# Edits to a helical minibinder against a LysM domain protein

The target was a LysM domain-containing protein from Chloroflexota: MIRYLYVFILSQQMKRRDTMPKLEGDNLSAVYKKLAAEKRTEFARKVALLKTKAEHKVAAGETLSALALKYYGKSAKDYWMLIYEANKAAIGENPNVIKAGMVLKVPDLPEDMK

The starting design was an 83-residue minibinder: DDEEREYEQAFEDFLNNLAANVKSGGLSQETILAAIDRLERLLRDRGVLSERLRRRIDELRRRVRRAGGNPEEFLRTFEEMRQ

The two are predicted to dock like this:
């Protein structure tokens, strides 16, 4: 009888620890990761539907932003992310690392970016 | 404005690319100087080479020439130039 009361009191103290934000925070982090993954998948799908405007052989020191400036007239992230996504398999996870000799597909601009 | 920020970001992206390529496989001084000249020409041809960007490019070129071929000096230069 006293043992069950003690366990009940401890259970209520554990419920009142608003440090449960850690568990709730972990759940929110997982939700944000899933939403981010879904957004990346949709962008990849959009880019996969774009026709190739040009193929560009990377010169030493060239960057994705410079290529976006060259082919789109704009160097902003939204523009060079198109090139990155179209060539992600060749470039890998770091968009800052494109190497001389790479041949990159430059996609057409989507209508909403013209 | 957003346009000025765009071109300053392009210069920072350029520095990040140079640093990554120095770290992964090395770039010669000659290759870095050629890359700087190519960026300057692209900005000029697009009519977006501001006086401020031109001065930053000139300073970067000067520091790369002084670095001689030392990868650590290149990386230090790129970091200092980032702002």
């Amino acid at each position: 009888m006293i043992r069950y009361l003690y366990v009940f009191i401890l259970s209520q103290q554990m419920k009142r620890r608003d440090t449960m934000p850690k568990l709730e925070g972990d759940n929110l982090s997982a939700v944000y990761k899933k939403l981010a993954a879904e957004k990346r998948t949709e962008f990849a799908r959009k880019v996969a539907l774009l026709k190739t405007k040009a193929e560009h052989k990377v010169a030493a020191g060239e960057t994705l932003s410079a290529l976006a400036l060259k082919y789109y007239g704009k160097s902003a992230k939204d523009y060079w992310m198109l090139i990155y996504e179209a060539n992600k398999a060749a470039i890998g996870e770091n968009p800052n690392v494109i190497k001389a000799g790479m041949v990159l597909k430059v996609p057409d601009l989507p209508e909403d970016m013209k | 404005d957003d346009e000025e920020r765009e071109y300053e970001q392009a210069f920072e992206d350029f520095l990040n690319n140079l640093a990554a390529n120095v770290k992964s496989g090395g770039l010669s001084q000659e290759t870095i100087l050629a890359a700087i000249d190519r960026l300057e020409r692209l900005l000029r041809d697009r009519g977006v080479l501001s006086e401020r960007l031109r001065r930053r490019i000139d300073e970067l070129r000067r520091r790369v020439r002084r670095a001689g071929g030392n990868p650590e000096e290149f990386l230090r230069t790129f970091e200092e130039m980032r702002q």

The site combined a helical stretch of the target, including Ser65, Ala66, Leu69 and Lys70, with loops around Ala59 to Thr63, Ser75 and Asn96. The binder faced it with its first two helices. Structures and outcomes alike came from computation, and none was measured. Each edit was made to the working design, the best one so far.

## 1. Asp13 to Ser, Ala20 to Gly and Leu42 to Met

In the binder's first helix, Asp13 grazed target Thr63, Ser65 and Trp80, and Ala20 grazed target Val97. Leu42, in the second, rested against target Ala66, Leu69 and Lys70. Predicted binding was much weaker than that of the working design. No reliable pose emerged, and the loss could not be assigned to any one edit.

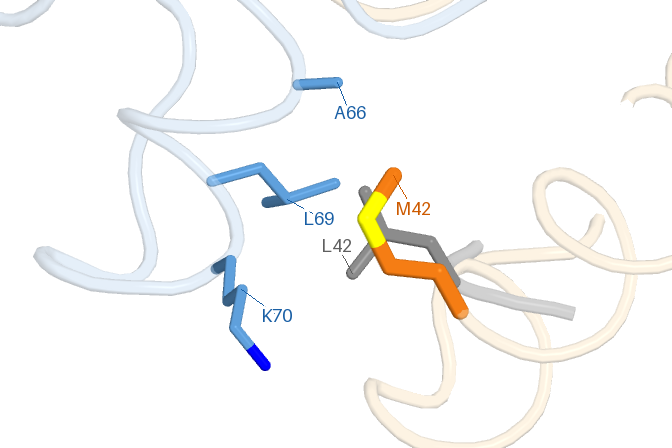
Leu42 to Met, with the old side chain gray, the new one orange, and target Ala66, Leu69 and Lys70 blue. Dashes in these pictures mark polar contacts in a single prediction; the text goes by what most predictions agree on, which may be fewer bonds.

## 2. Tyr7 to Trp

Tyr7, early in the first helix, lay against target Leu69. For this binder, tryptophan was predicted to hinder binding. The variant could not be placed with confidence, perhaps because the larger ring lacked room.

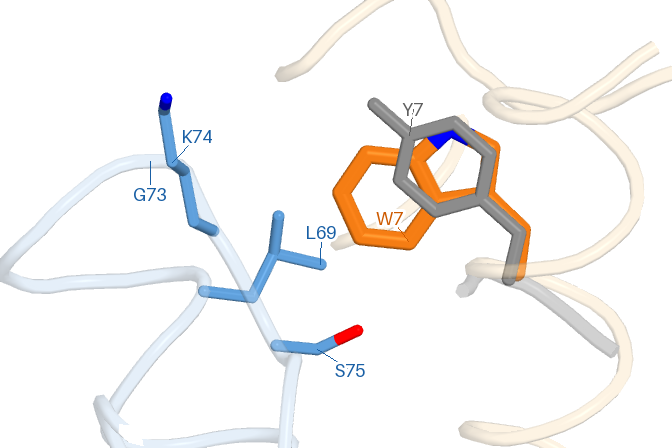
Tyr7 to Trp, beside target Leu69, Gly73, Lys74 and Ser75.

## 3. Phe14 to Tyr

Phe14, in the first helix, brushed target Gly61 and Thr63. Introducing tyrosine sharply decreased the computed affinity and left no dependable pose. The added hydroxyl may have been hard to accommodate beside this loop.

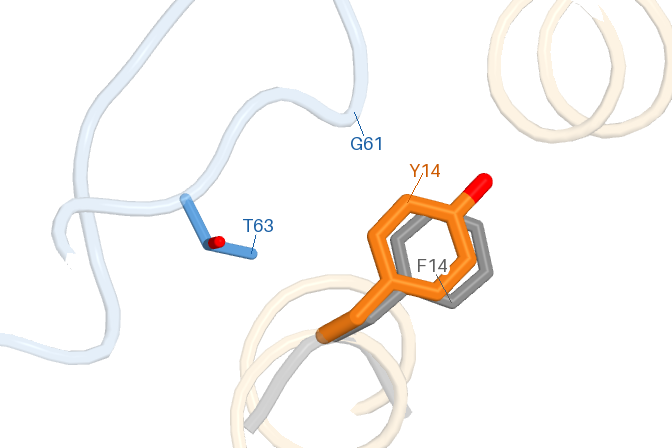
Phe14 to Tyr, beside target Gly61 and Thr63.

## 4. Arg46 to Tyr

From the second helix, Arg46 hydrogen-bonded to the backbone of target Leu69 and Lys70 and leaned on that leucine. With tyrosine, modelled engagement was severely impaired. The pose became uncertain, and a rigid phenol probably could not replace arginine's flexible reach and multiple hydrogen-bond donors.

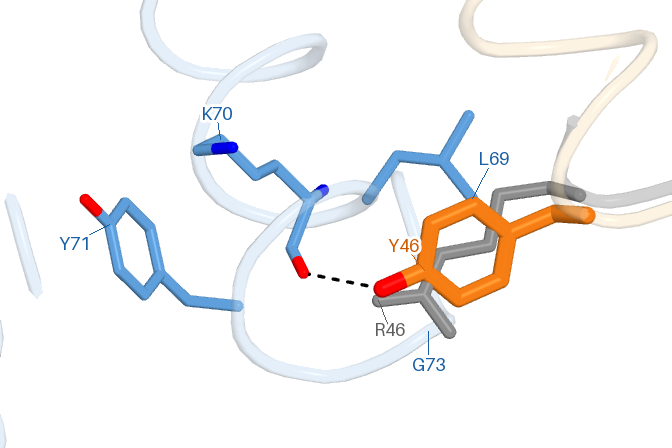
Arg46 to Tyr, near target Leu69, Lys70, Tyr71 and Gly73.

## 5. Leu42 to Tyr

Binder Leu42 sat against target Ala66, Leu69 and Lys70. The tyrosine variant was predicted to lose much affinity. No convincing complex was found, suggesting that this patch suited a compact aliphatic group better than a long aromatic one.

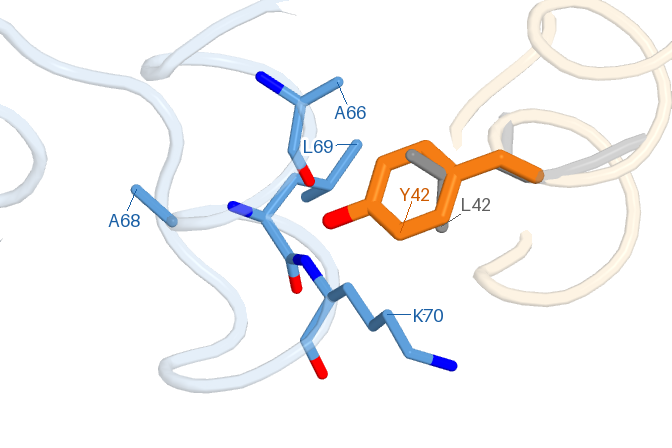
Leu42 to Tyr, laid onto the earlier design's pose, with target Ala66, Leu69 and Lys70.

## 6. Glu6 to Lys, Phe14 to Ile and Asn17 to Leu

Along the first helix, Glu6 hydrogen-bonded to target Ser75 and Ala76, Phe14 skimmed target Gly61 and Thr63, and Asn17 bonded to the backbone of target Glu62 and Asn96. Computed binding fell far below that of the working design, with no trustworthy pose. Charge reversal, altered shape or lost hydrogen bonds could each have contributed.

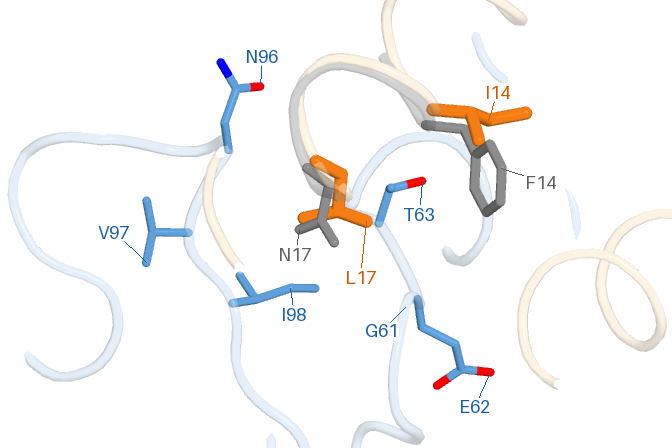
Asn17 to Leu and Phe14 to Ile, laid onto the earlier design's pose, with target Gly61, Glu62, Thr63 and Asn96.

## 7. Arg38 to Leu

Arg38, in the second helix, lay along target Ala59 and Glu62 and hydrogen-bonded to the backbone of target Ala60. Leucine was predicted to hinder binding greatly. Its contacts could not be established, but a hydrophobic group plausibly made a poor neighbour for this acidic loop.

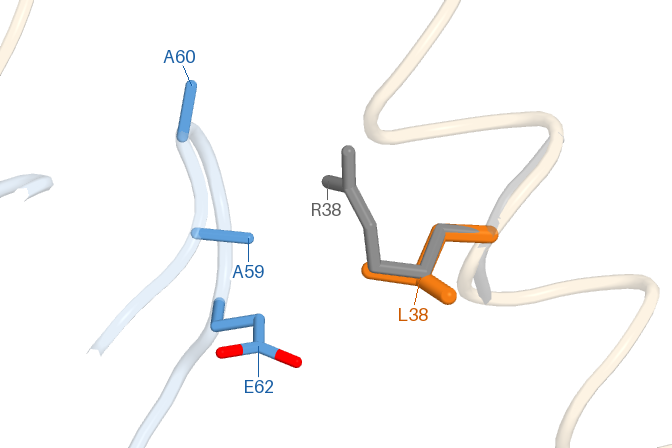
Arg38 to Leu, laid onto the earlier design's pose, with target Ala59, Ala60 and Glu62.

## 8. Asn16 to Thr

Asn16, in the first helix, had no lasting contact with the target. Introducing threonine left predicted affinity essentially unchanged, and the edit was not kept. Thr16 met target Asn96 while binder Asn17 lost its bond to the backbone of target Glu62, possibly an even trade.

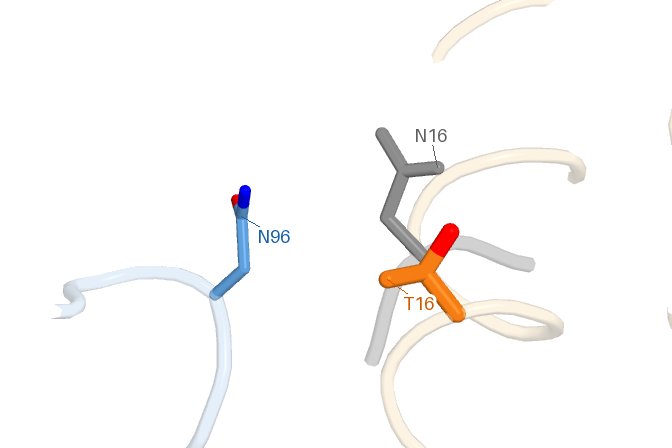
Asn16 to Thr, beside target Asn96.

## 9. Arg46 to Ala

This edit removed the binder side chain that bonded to the backbone of target Leu69 and Lys70. Predicted engagement was greatly impaired, and no pose was secure. Since both a small and a large replacement had fared badly, arginine's own interactions appeared to matter.

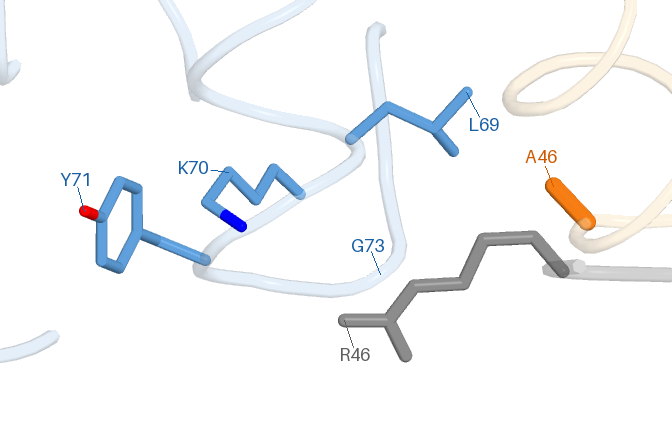
Arg46 to Ala, near target Leu69, Lys70, Tyr71 and Gly73.

## 10. Ala20 to Asn

Binder Ala20 only just reached target Val97. The asparagine variant was expected to keep roughly the working design's affinity, and it was set aside. Asn20 made fuller contact with that valine, but binder Asn17 lost its bond to target Glu62, perhaps offsetting the gain.

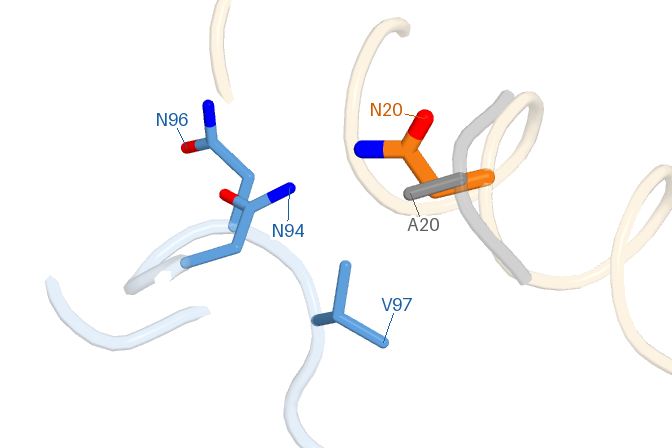
Ala20 to Asn, near target Asn94, Asn96 and Val97.

## 11. Phe14 to Met

Binder Phe14 made only glancing contact with target Gly61 and Thr63. With methionine, predicted binding was stronger, and this variant replaced the starting sequence as the working design. The contacts did not explain the gain: Met14 touched the same residues just as lightly, and binder Asn17 lost its bond to target Glu62. A flexible, unbranched chain may simply have fitted more easily.

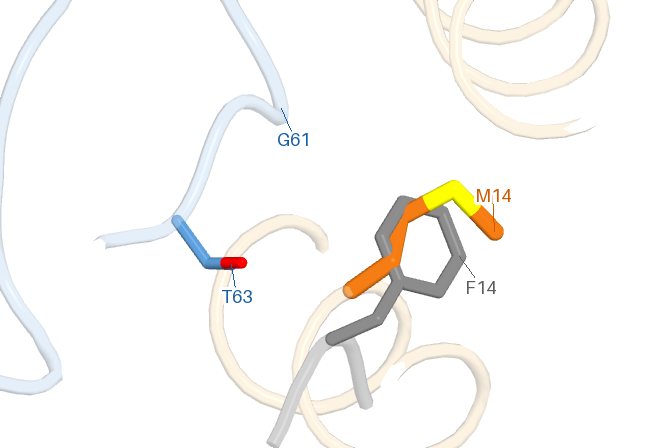
Phe14 to Met, beside target Gly61 and Thr63.

## 12. Leu43 to Phe

Leu43, in the second helix, scarcely reached target Leu69. Phenylalanine was predicted to help binding greatly, and it joined Met14 in the working design. Phe43 settled against the target leucine, its broad ring probably filling hydrophobic space that had been left open.

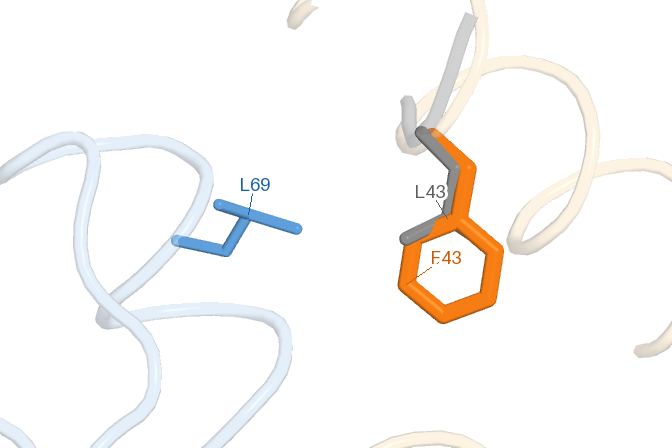
Leu43 to Phe, beside target Leu69.

## 13. Ala10 to Leu, Leu42 to Met and Arg46 to Asn

Ala10, in the first helix, grazed target Ser65 and Ser75, while binder Leu42 and Arg46 both engaged target Leu69 and Lys70. Together the edits sharply decreased computed affinity and were discarded. Leu10 met target Ser65 and binder Met14 met target Gly61, but Met42 lacked the contact with target Lys70, Asn46 held nothing steadily, and binder Phe43 lost its packing against target Leu69. The second-helix losses likely outweighed the gains, although no edit was isolated.

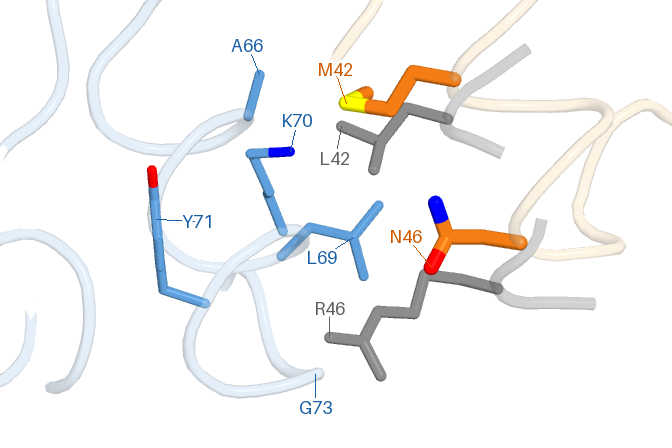
Leu42 to Met and Arg46 to Asn, near target Ala66, Leu69 and Lys70.

## 14. Tyr7 to His, Ala10 to Val and Ile36 to Val

Binder Tyr7 rested on target Leu69, Ala10 brushed target Ser65 and Ser75, and Ile36, in the second helix, made no persistent contact. With all three edits, modelled engagement was enhanced, and they were carried forward. His7 retained target Leu69, Val10 fitted against target Ser65 and Ala66, and binder Met14 closed onto target Gly61. Snugger packing along the first helix was a plausible cause, but the credit could not be divided.

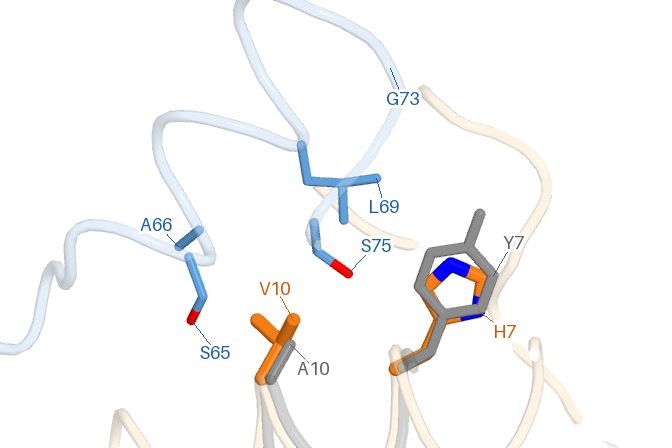
Ala10 to Val and Tyr7 to His, near target Ser65, Ala66, Leu69 and Ser75.

## 15. Arg38 to Asn

Binder Arg38 still contacted target Ala59, Ala60 and Glu62. The asparagine variant was predicted to keep about the same affinity and was not adopted. Asn38 merely grazed target Ala59, which suggested that arginine's contacts were dispensable in this design if the replacement was small and polar.

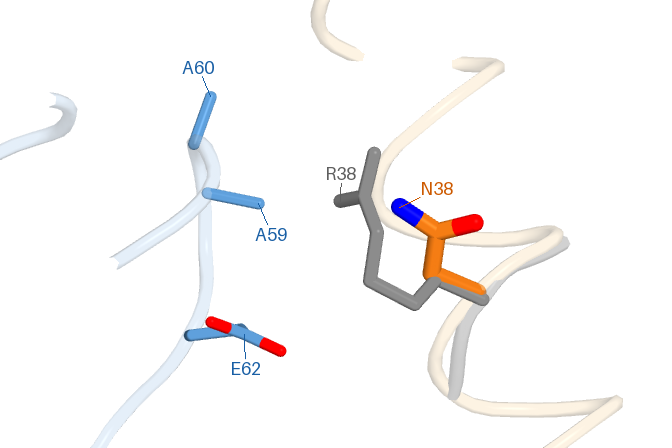
Arg38 to Asn, near target Ala59, Ala60 and Glu62.

## 16. Arg38 to Tyr

Tyrosine replaced the same binder arginine beside the target's Ala59 to Glu62 loop. Predicted binding was much weaker than that of the working design. Tyr38 both lay against and hydrogen-bonded to target Glu62, so contacts alone did not account for the loss. Like leucine, it may have been too hydrophobic or bulky here.

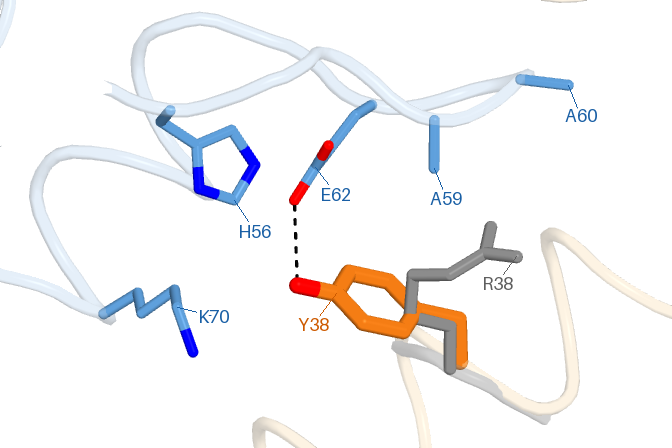
Arg38 to Tyr, near target Ala59, Ala60 and Glu62.

## The resulting design and the target's preferences

The best overall was design 14, which carried Tyr7 to His, Ala10 to Val, Phe14 to Met, Ile36 to Val and Leu43 to Phe. Its interface was modelled with confidence, and its predicted binding far exceeded that of the starting design.

Its sequence was: DDEEREHEQVFEDMLNNLAANVKSGGLSQETILAAVDRLERLFRDRGVLSERLRRRIDELRRRVRRAGGNPEEFLRTFEEMRQ

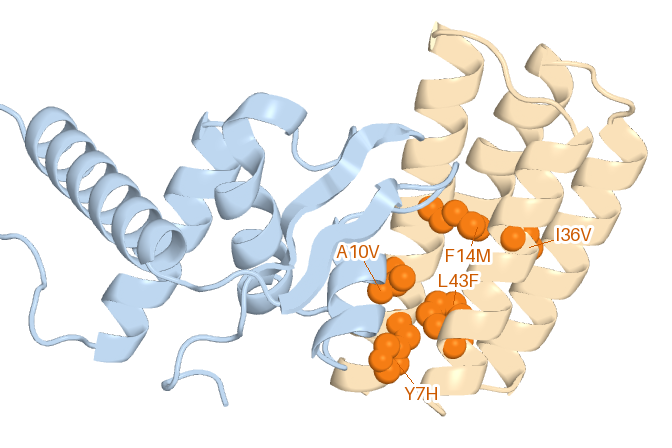
The final complex, with the target pale blue, the binder pale orange and the side chains that differ from the start as orange spheres.

The predictions favored surrounding target Leu69 with an aliphatic Leu42, an aromatic Phe43 and an Arg46 able to bond to the target backbone. In the binder's first helix, they favored flexible Met14 and, as part of a combined edit, the modestly sized His7 and Val10. Polar residues completed the interface, with binder Asp13 bonding to target Ser65 and binder Asn17 to the backbone of target Gly61 and Ile98. Binder position 38 suited arginine or asparagine.

The predictions disfavored tyrosine at binder positions 14, 38, 42 and 46, tryptophan at 7, leucine at 38, and shortening Arg46. Extra contacts at positions 16 and 20 brought no predicted benefit.